The surface this binder covers is built around a helix, with neighboring strands and loops, on a DUF4333 domain-containing protein from Streptomyces sp. TRM68367. Small residues and a tryptophan lie along that helix, with charged side chains around them. The binder is a helical minibinder of 64 residues. All structures here are models, and every statement about binding is a prediction drawn from them, not a measurement.

Target sequence: MAAVAGVITYVLAGKDLQHTTLDRLGLKVKVDGHPAVDRTILEARIEGWYNPLPWIGRKIHDVSCPAHLKAVVGTEEMCTARTDDGRVSIPVRVVRIEGDPTKVKVFWKFER

Starting binder: SEKKKRTIKLATIFFLDQSAVFTERLDEYEDGSASEDDVLEALINLIAAAIYLYIKLYEVFNDD

The two are predicted to dock like this:
């Protein structure tokens, strides 16, 4: 039981690293001429994966990201969310980009 | 309420997003750029998103 819980915890803690293909769902946005991860996708993924178990992250709601995440390595923005104790900042950063111009895959990470 | 609607909206978008990821992984598996493990992981993530959406709907519909 403990070993299984440890493996599950390890896997779910790793969901802070996300990858997104930019031509999906018709949510194609650009920032300064660069493809970008749609702001709503950032918000949805963070809200879904921030607190997958009670001991991973903490309970949040109303995740809000100020801008689309430009698909350039090193791009960073500060999203916010609400907790029972007030607002928290959630840094988001582009880590790696793969693919060609027609199918760009962005690896991005949020910080718990 | 407005906050309940936003919660359902984001949970729905999360589910739809994970569904698109799964479809993408199936296409990648077919063309040889993804493994069976990649597809299985995407399926598990989609199931998790479905459960998350169910929980949020249950909370909203059973919250007076």
């Amino acid at each position: 039981m403990a070993a299984v819980a440890g493996v599950i915890t390890y896997v779910l803690a790793g969901k802070d690293l996300q990858h997104t293909t930019l031509d999906r769902l018709g949510l194609k946005v650009k920032v300064d001429g660069h493809p970008a991860v749609d702001r709503t996708i950032l918000e949805a993924r963070i809200e879904g994966w921030y607190n997958p178990l009670p001991w991973i992250g903490r309970k949040i709601h109303d995740v809000s990201c100020p801008a689309h995440l430009k698909a350039v390595v090193g791009t960073e923005e500060m999203c916010t969310a609400r907790t029972d104790d007030g607002r928290v900042s959630i840094p988001v950063r582009v880590v790696r980009i793969e693919g060609d111009p027609t199918k760009v895959k962005v690896f991005w990470k949020f910080e718990r | 309420s407005e906050k309940k609607k936003r919660t359902i909206k984001l949970a729905t978008i999360f589910f739809l997003d994970q569904s698109a990821v799964f479809t993408e992984r199936l296409d990648e598996y077919e063309d040889g750029s993804a493994s069976e493990d990649d597809v299985l992981e995407a399926l598990i993530n989609l199931i998790a998103a479905a459960i998350y959406l169910y929980i949020k709907l249950y909370e909203v519909f059973n919250d007076d």

Each variant is made from the working design, the best so far, and compared with it.

Q: What happens with isoleucine in place of Phe14, glutamate in place of Asp17 and glutamine in place of Arg25, all on the binder's first helix?

A: Predicted binding is far weaker. Phe14 rests against the target's Ala44, Arg45, Gly48 and Trp49, Asp17 forms a salt bridge with target Arg45, and Arg25 sits near the like charge of target Lys105. The variant has no reliable modeled position, and the loss cannot be assigned to one substitution.

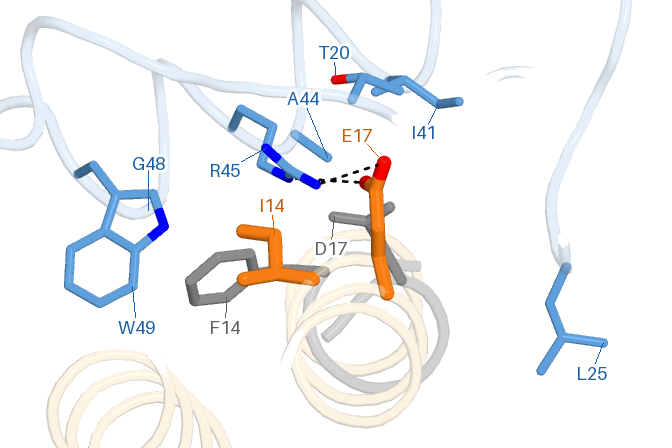
Isoleucine and glutamate in place of Phe14 and Asp17 near target Ile41, Ala44, Arg45, Gly48 and Trp49, with old side chains gray, new ones orange and target residues blue. The close-ups each come from a single predicted structure, whose polar contacts are dashed; the text goes by what most predictions agree on, which may be fewer bonds.

Q: What about methionine in place of Phe14?

A: The substitution is computed to be strongly unfavorable, and the binder is no longer placed with confidence. Methionine is hydrophobic too, but a flexible chain probably cannot cover the target's small Ala44 and Gly48 as a flat ring does.

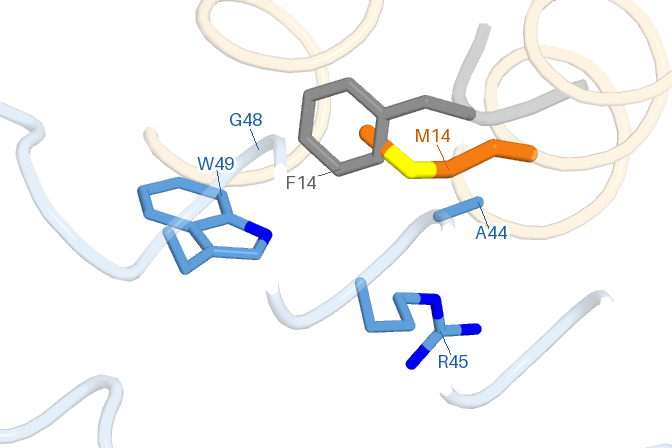
Methionine in place of Phe14, with target Ala44, Arg45, Gly48 and Trp49.

Q: How does isoleucine in place of Val21 fare?

A: Predicted binding is about the same. Valine only grazes target Arg45, while isoleucine leans on target Arg24. The binder's Glu24 trades its contacts with target Thr21 for a salt bridge to Lys103, and its Glu28 loses one to target Lys105. These shifts may cancel, and valine stays.

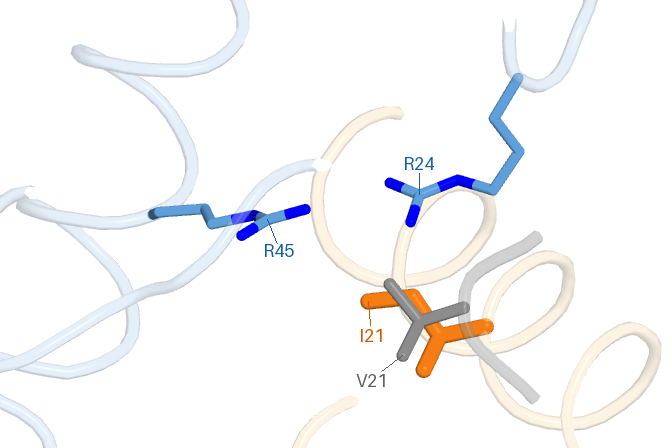
Isoleucine in place of Val21, with target Arg24 and Arg45.

Q: And histidine in place of Phe14?

A: The predicted effect is negative, with no dependable model of the complex. Histidine keeps a flat ring, but a smaller, more polar one, which likely suits the patch beside target Trp49 less well.

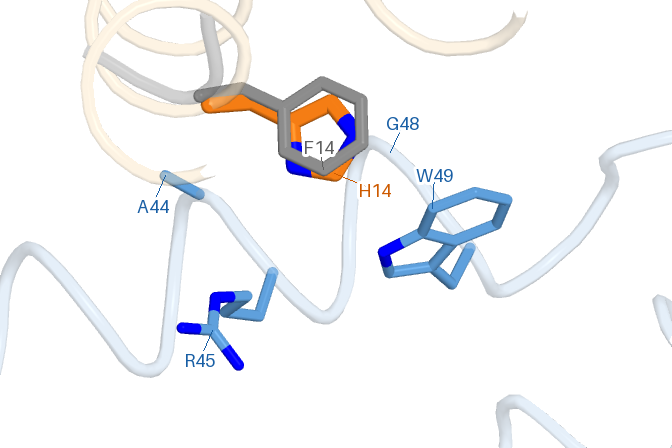
Histidine in place of Phe14, with target Ala44, Arg45, Gly48 and Trp49.

Q: What does tyrosine in place of Phe14 do?

A: Predicted binding is much weaker, and the binder's placement is uncertain. Tyrosine adds only a hydroxyl, which may lack room or a hydrogen-bond partner. Together, the substitutions here suggest a site that needs both the shape and the nonpolar character of phenylalanine.

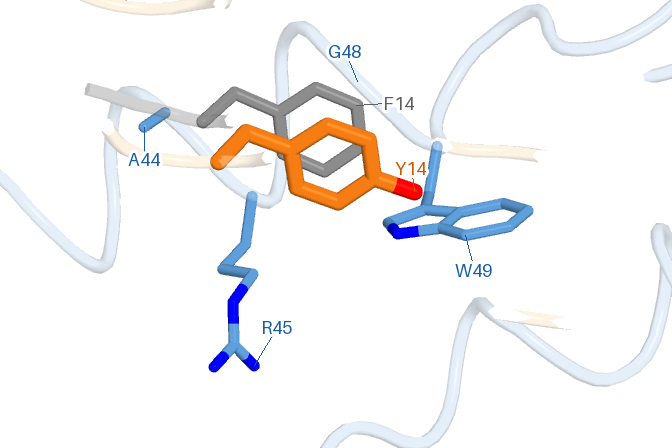
Tyrosine in place of Phe14, with target Ala44, Arg45, Gly48 and Trp49.

Q: What comes of arginine in place of Glu24, methionine in place of Glu28 and aspartate in place of Ala48?

A: The combination is computed to be highly unfavorable. In the working design, Glu24 hydrogen-bonds to target Thr21, Glu28 pairs with target Lys105, and Ala48, on the second helix, brushes target Trp49. The variant yields no trustworthy arrangement. Removing acids near lysines could hurt, as could putting a charge beside tryptophan, but these effects are not separated.

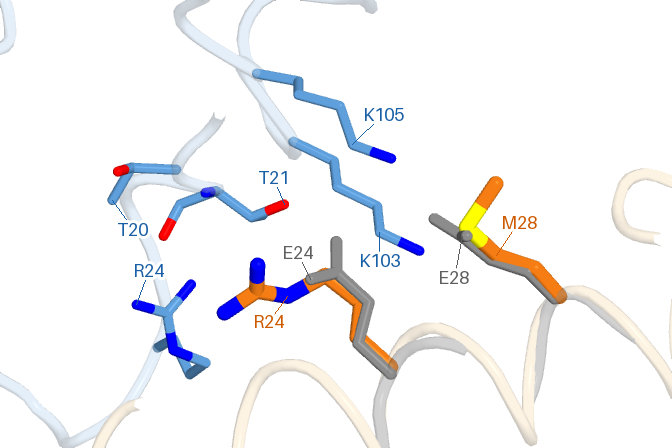
Arginine and methionine in place of Glu24 and Glu28, overlaid on the earlier pose, with target Thr21, Arg24, Lys103 and Lys105.

Q: How about glutamine in place of Tyr52, on the second helix?

A: The predicted effect is neutral. Both side chains lie against target Gly48, and the hydrogen bond moves from the backbone of target Glu47 to that of Gly48. Elsewhere, binder Arg25 gains a hydrogen bond to target His19, and binder Ala20 leaves target Leu25. A ring seems optional at position 52, though tyrosine remains for now.

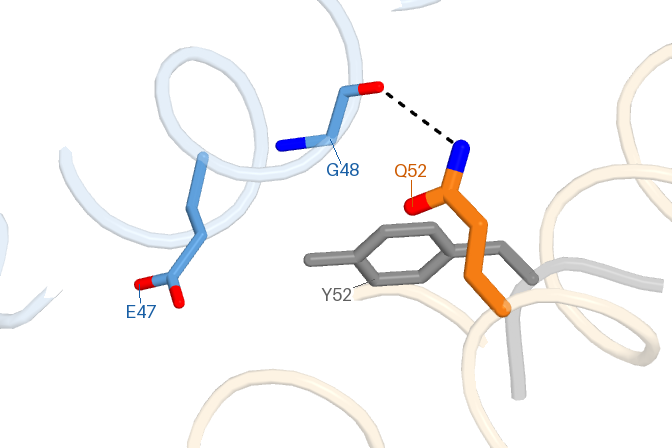
Glutamine in place of Tyr52, with target Glu47 and Gly48.

Q: What follows from isoleucine in place of Leu16?

A: Predicted binding hardly changes. Leucine only skims target Leu25 and isoleucine makes no consistent contact, so there is probably little to lose. Leucine is retained.

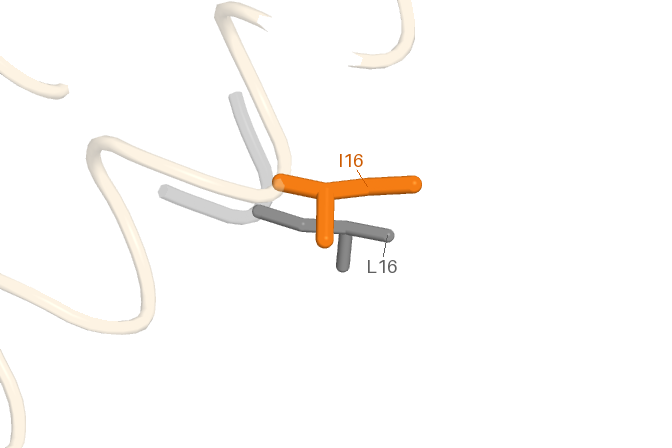
Isoleucine in place of Leu16, with no target residue near enough to draw.

Q: What about glutamate in place of Asp17, with tyrosine in place of both Val21 and Glu28?

A: The predicted effect is strongly negative, and the model cannot settle the binder's position. Asp17 touches target Ile41 and pairs with Arg45, Val21 lies at the edge of that arginine, and Glu28 pairs with target Lys105. Glutamate at 17 has now appeared in two variants with large predicted losses, but never alone, so it is only a suspect.

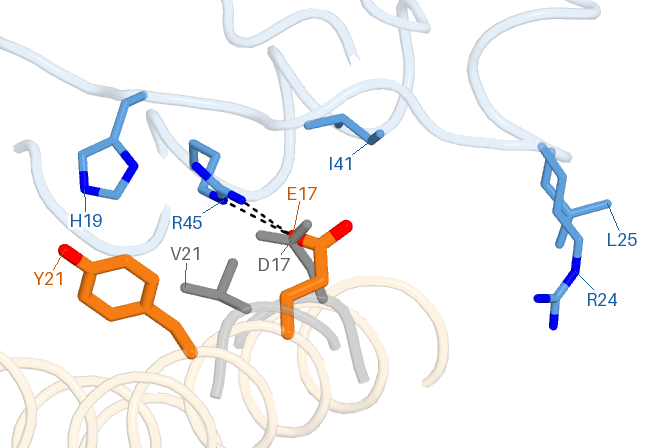
Glutamate and tyrosine in place of Asp17 and Val21, with target His19, Arg24, Leu25, Ile41 and Arg45.

Q: What does aspartate in place of Glu41 do on the second helix?

A: It is computed to make little difference. The shorter acid still forms the salt bridge with target Lys15, whose flexible side chain can presumably adjust. The working design keeps glutamate.

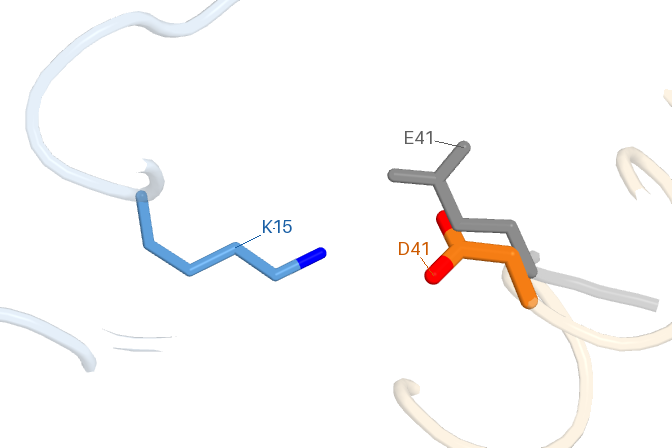
Aspartate in place of Glu41, with target Lys15.

Q: And lysine in place of the binder's Gln18?

A: Predicted binding is far weaker. Glutamine makes only glancing contact with target Arg45 and Trp49, yet the lysine variant cannot be placed reliably. A plausible reason is repulsion from Arg45, which also serves as the partner of binder Asp17.

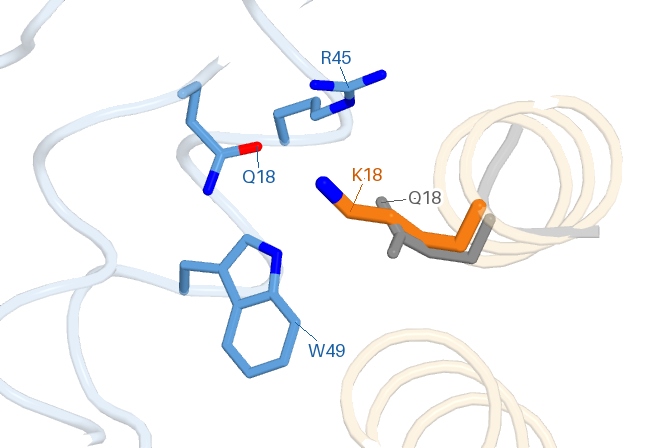
Lysine in place of binder Gln18, overlaid on the earlier pose, with target Gln18, Arg45 and Trp49.

Q: What happens with valine in place of Leu26, leucine in place of Ile44 and histidine in place of Tyr52?

A: The set is computed to be favorable, and all three enter the working design. Binder positions 26 and 44 make no lasting target contact before or after. His52 lies against target Glu47 and Gly48 without tyrosine's backbone hydrogen bond. New salt bridges join binder Glu24 to target Lys103 and binder Lys56 to target Glu47. They may contribute, but no single substitution can be credited.

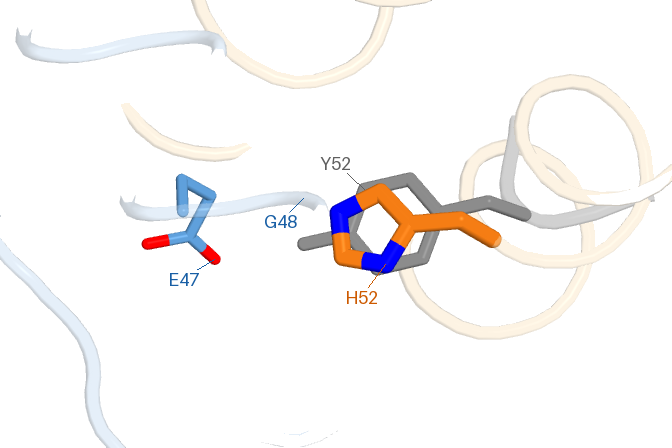
Histidine in place of Tyr52, with target Glu47 and Gly48.

Q: How do phenylalanine in place of Arg6, isoleucine in place of Leu10 and isoleucine in place of Glu24 fare?

A: Predicted binding becomes much weaker, with no clear placement on the target. In the working design, Arg6 pairs with target Glu43 and hydrogen-bonds to the backbone of Val63. Leu10 rests on target Glu43 and Ala44, and Glu24 pairs with target Arg24 and Lys103. Nonpolar side chains cannot make those salt bridges, a likely cost, though the change at 10 may matter too.

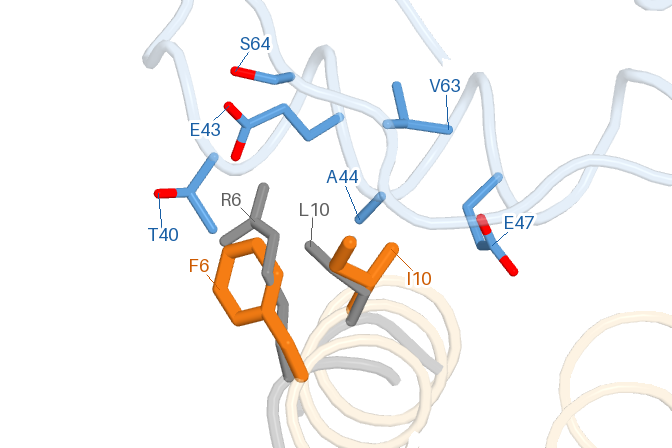
Phenylalanine and isoleucine in place of Arg6 and Leu10, overlaid on the earlier pose, with target Glu43, Ala44, Glu47 and Val63.

Q: What about valine in place of Ala48?

A: The predicted effect is positive, and valine is carried forward. Like alanine, it touches target Trp49, probably offering the ring more nonpolar surface. Binder Ile51 now meets target Leu53, and binder His52 hydrogen-bonds to the backbone of target Asn51 and Pro52. The gain comes even though binder Glu41 loses its salt bridge to target Lys15.

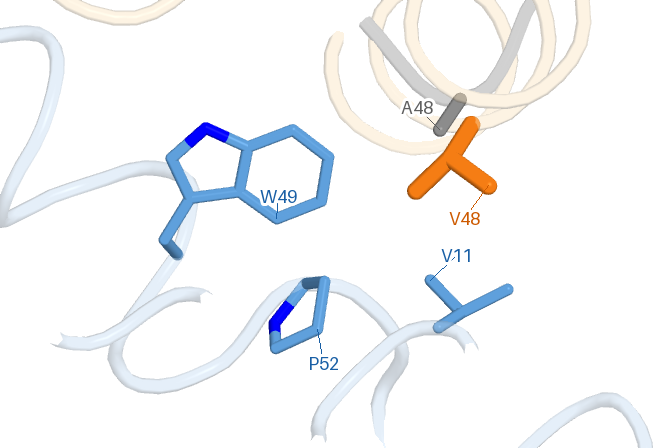
Valine in place of Ala48, with target Val11, Trp49 and Pro52.

Q: What comes of methionine in place of Ala20?

A: Predicted binding stays roughly level. Alanine nestles against target Arg24 and Leu25, whereas methionine holds no stable contact. Binder Glu28 regains its salt bridge with target Lys105, perhaps offsetting that loss. Alanine stays.

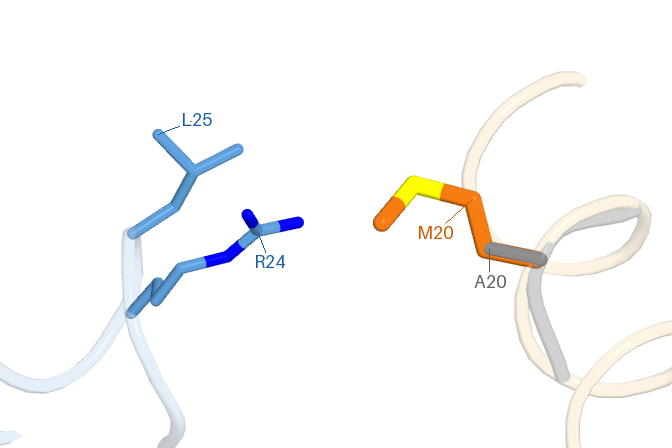
Methionine in place of Ala20, with target Arg24 and Leu25.

Q: And tyrosine in place of Val48?

A: Predicted binding is stronger, and tyrosine joins the working design. Where valine touches just Trp49, tyrosine spans the target's Gly48, Trp49 and Pro52 and hydrogen-bonds to the Gly48 backbone. Binder Glu41 pairs with target Lys15 again. The broader coverage appears to outweigh the contacts lost from binder Leu10, Ile51 and His52 to target Ala44, Leu53 and Asn51, respectively.

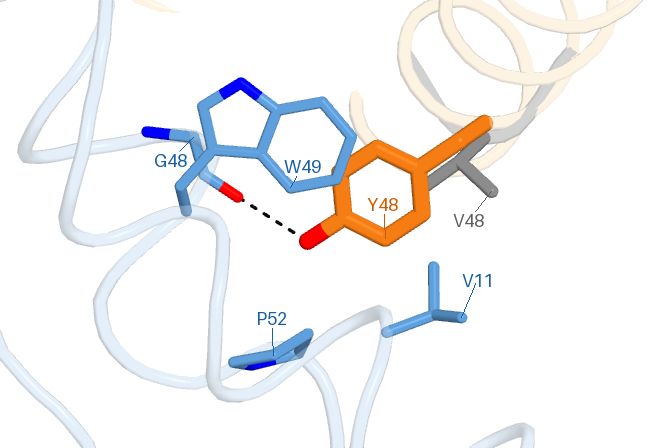
Tyrosine in place of Val48, with target Val11, Gly48, Trp49 and Pro52.

That variant is the best design overall, carrying Val26, Leu44, Tyr48 and His52. Its interface is modeled with confidence, and its predicted binding is far stronger than that of the starting binder.

Final binder: SEKKKRTIKLATIFFLDQSAVFTERVDEYEDGSASEDDVLEALLNLIYAAIHLYIKLYEVFNDD

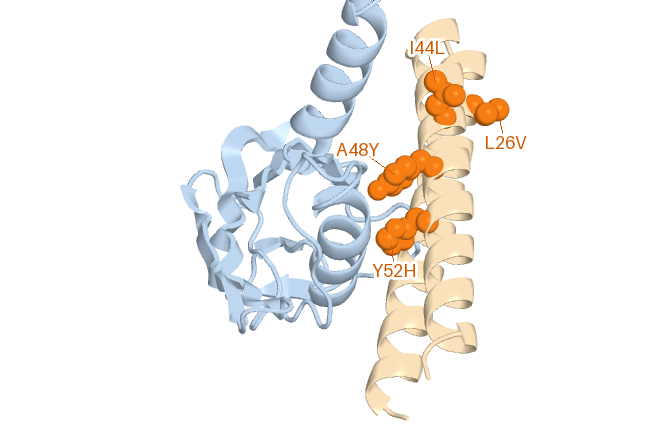
The whole final complex, with the target pale blue, the binder pale orange and side chains that differ from the start as orange spheres.

For this target, the predictions favor two aromatic side chains around its Gly48 and Trp49. Binder position 14 wants phenylalanine, with methionine, histidine and even tyrosine all computed to be unfavorable. Position 48 rewards a larger, uncharged side chain, and tyrosine is the best of those tried. Binder Leu10 and Ile13 extend the nonpolar contact along the target helix, while Asn45 touches target Trp49 and hydrogen-bonds to Lys15.

Around that center, the models favor complementary charges: binder Arg6 against target Glu43, Asp17 against target Arg45, and acids at 24 and 28 facing the target's Arg24, Lys103 and Lys105. The evidence for these comes from contacts and combined substitutions, so their individual worth is uncertain. Either acid serves at binder position 41, and positions 16, 20, 21 and 52 tolerate the single substitutions tried. The predictions argue against replacing Phe14, putting lysine at binder position 18 beside target Arg45, or altering several of the charged contacts at once.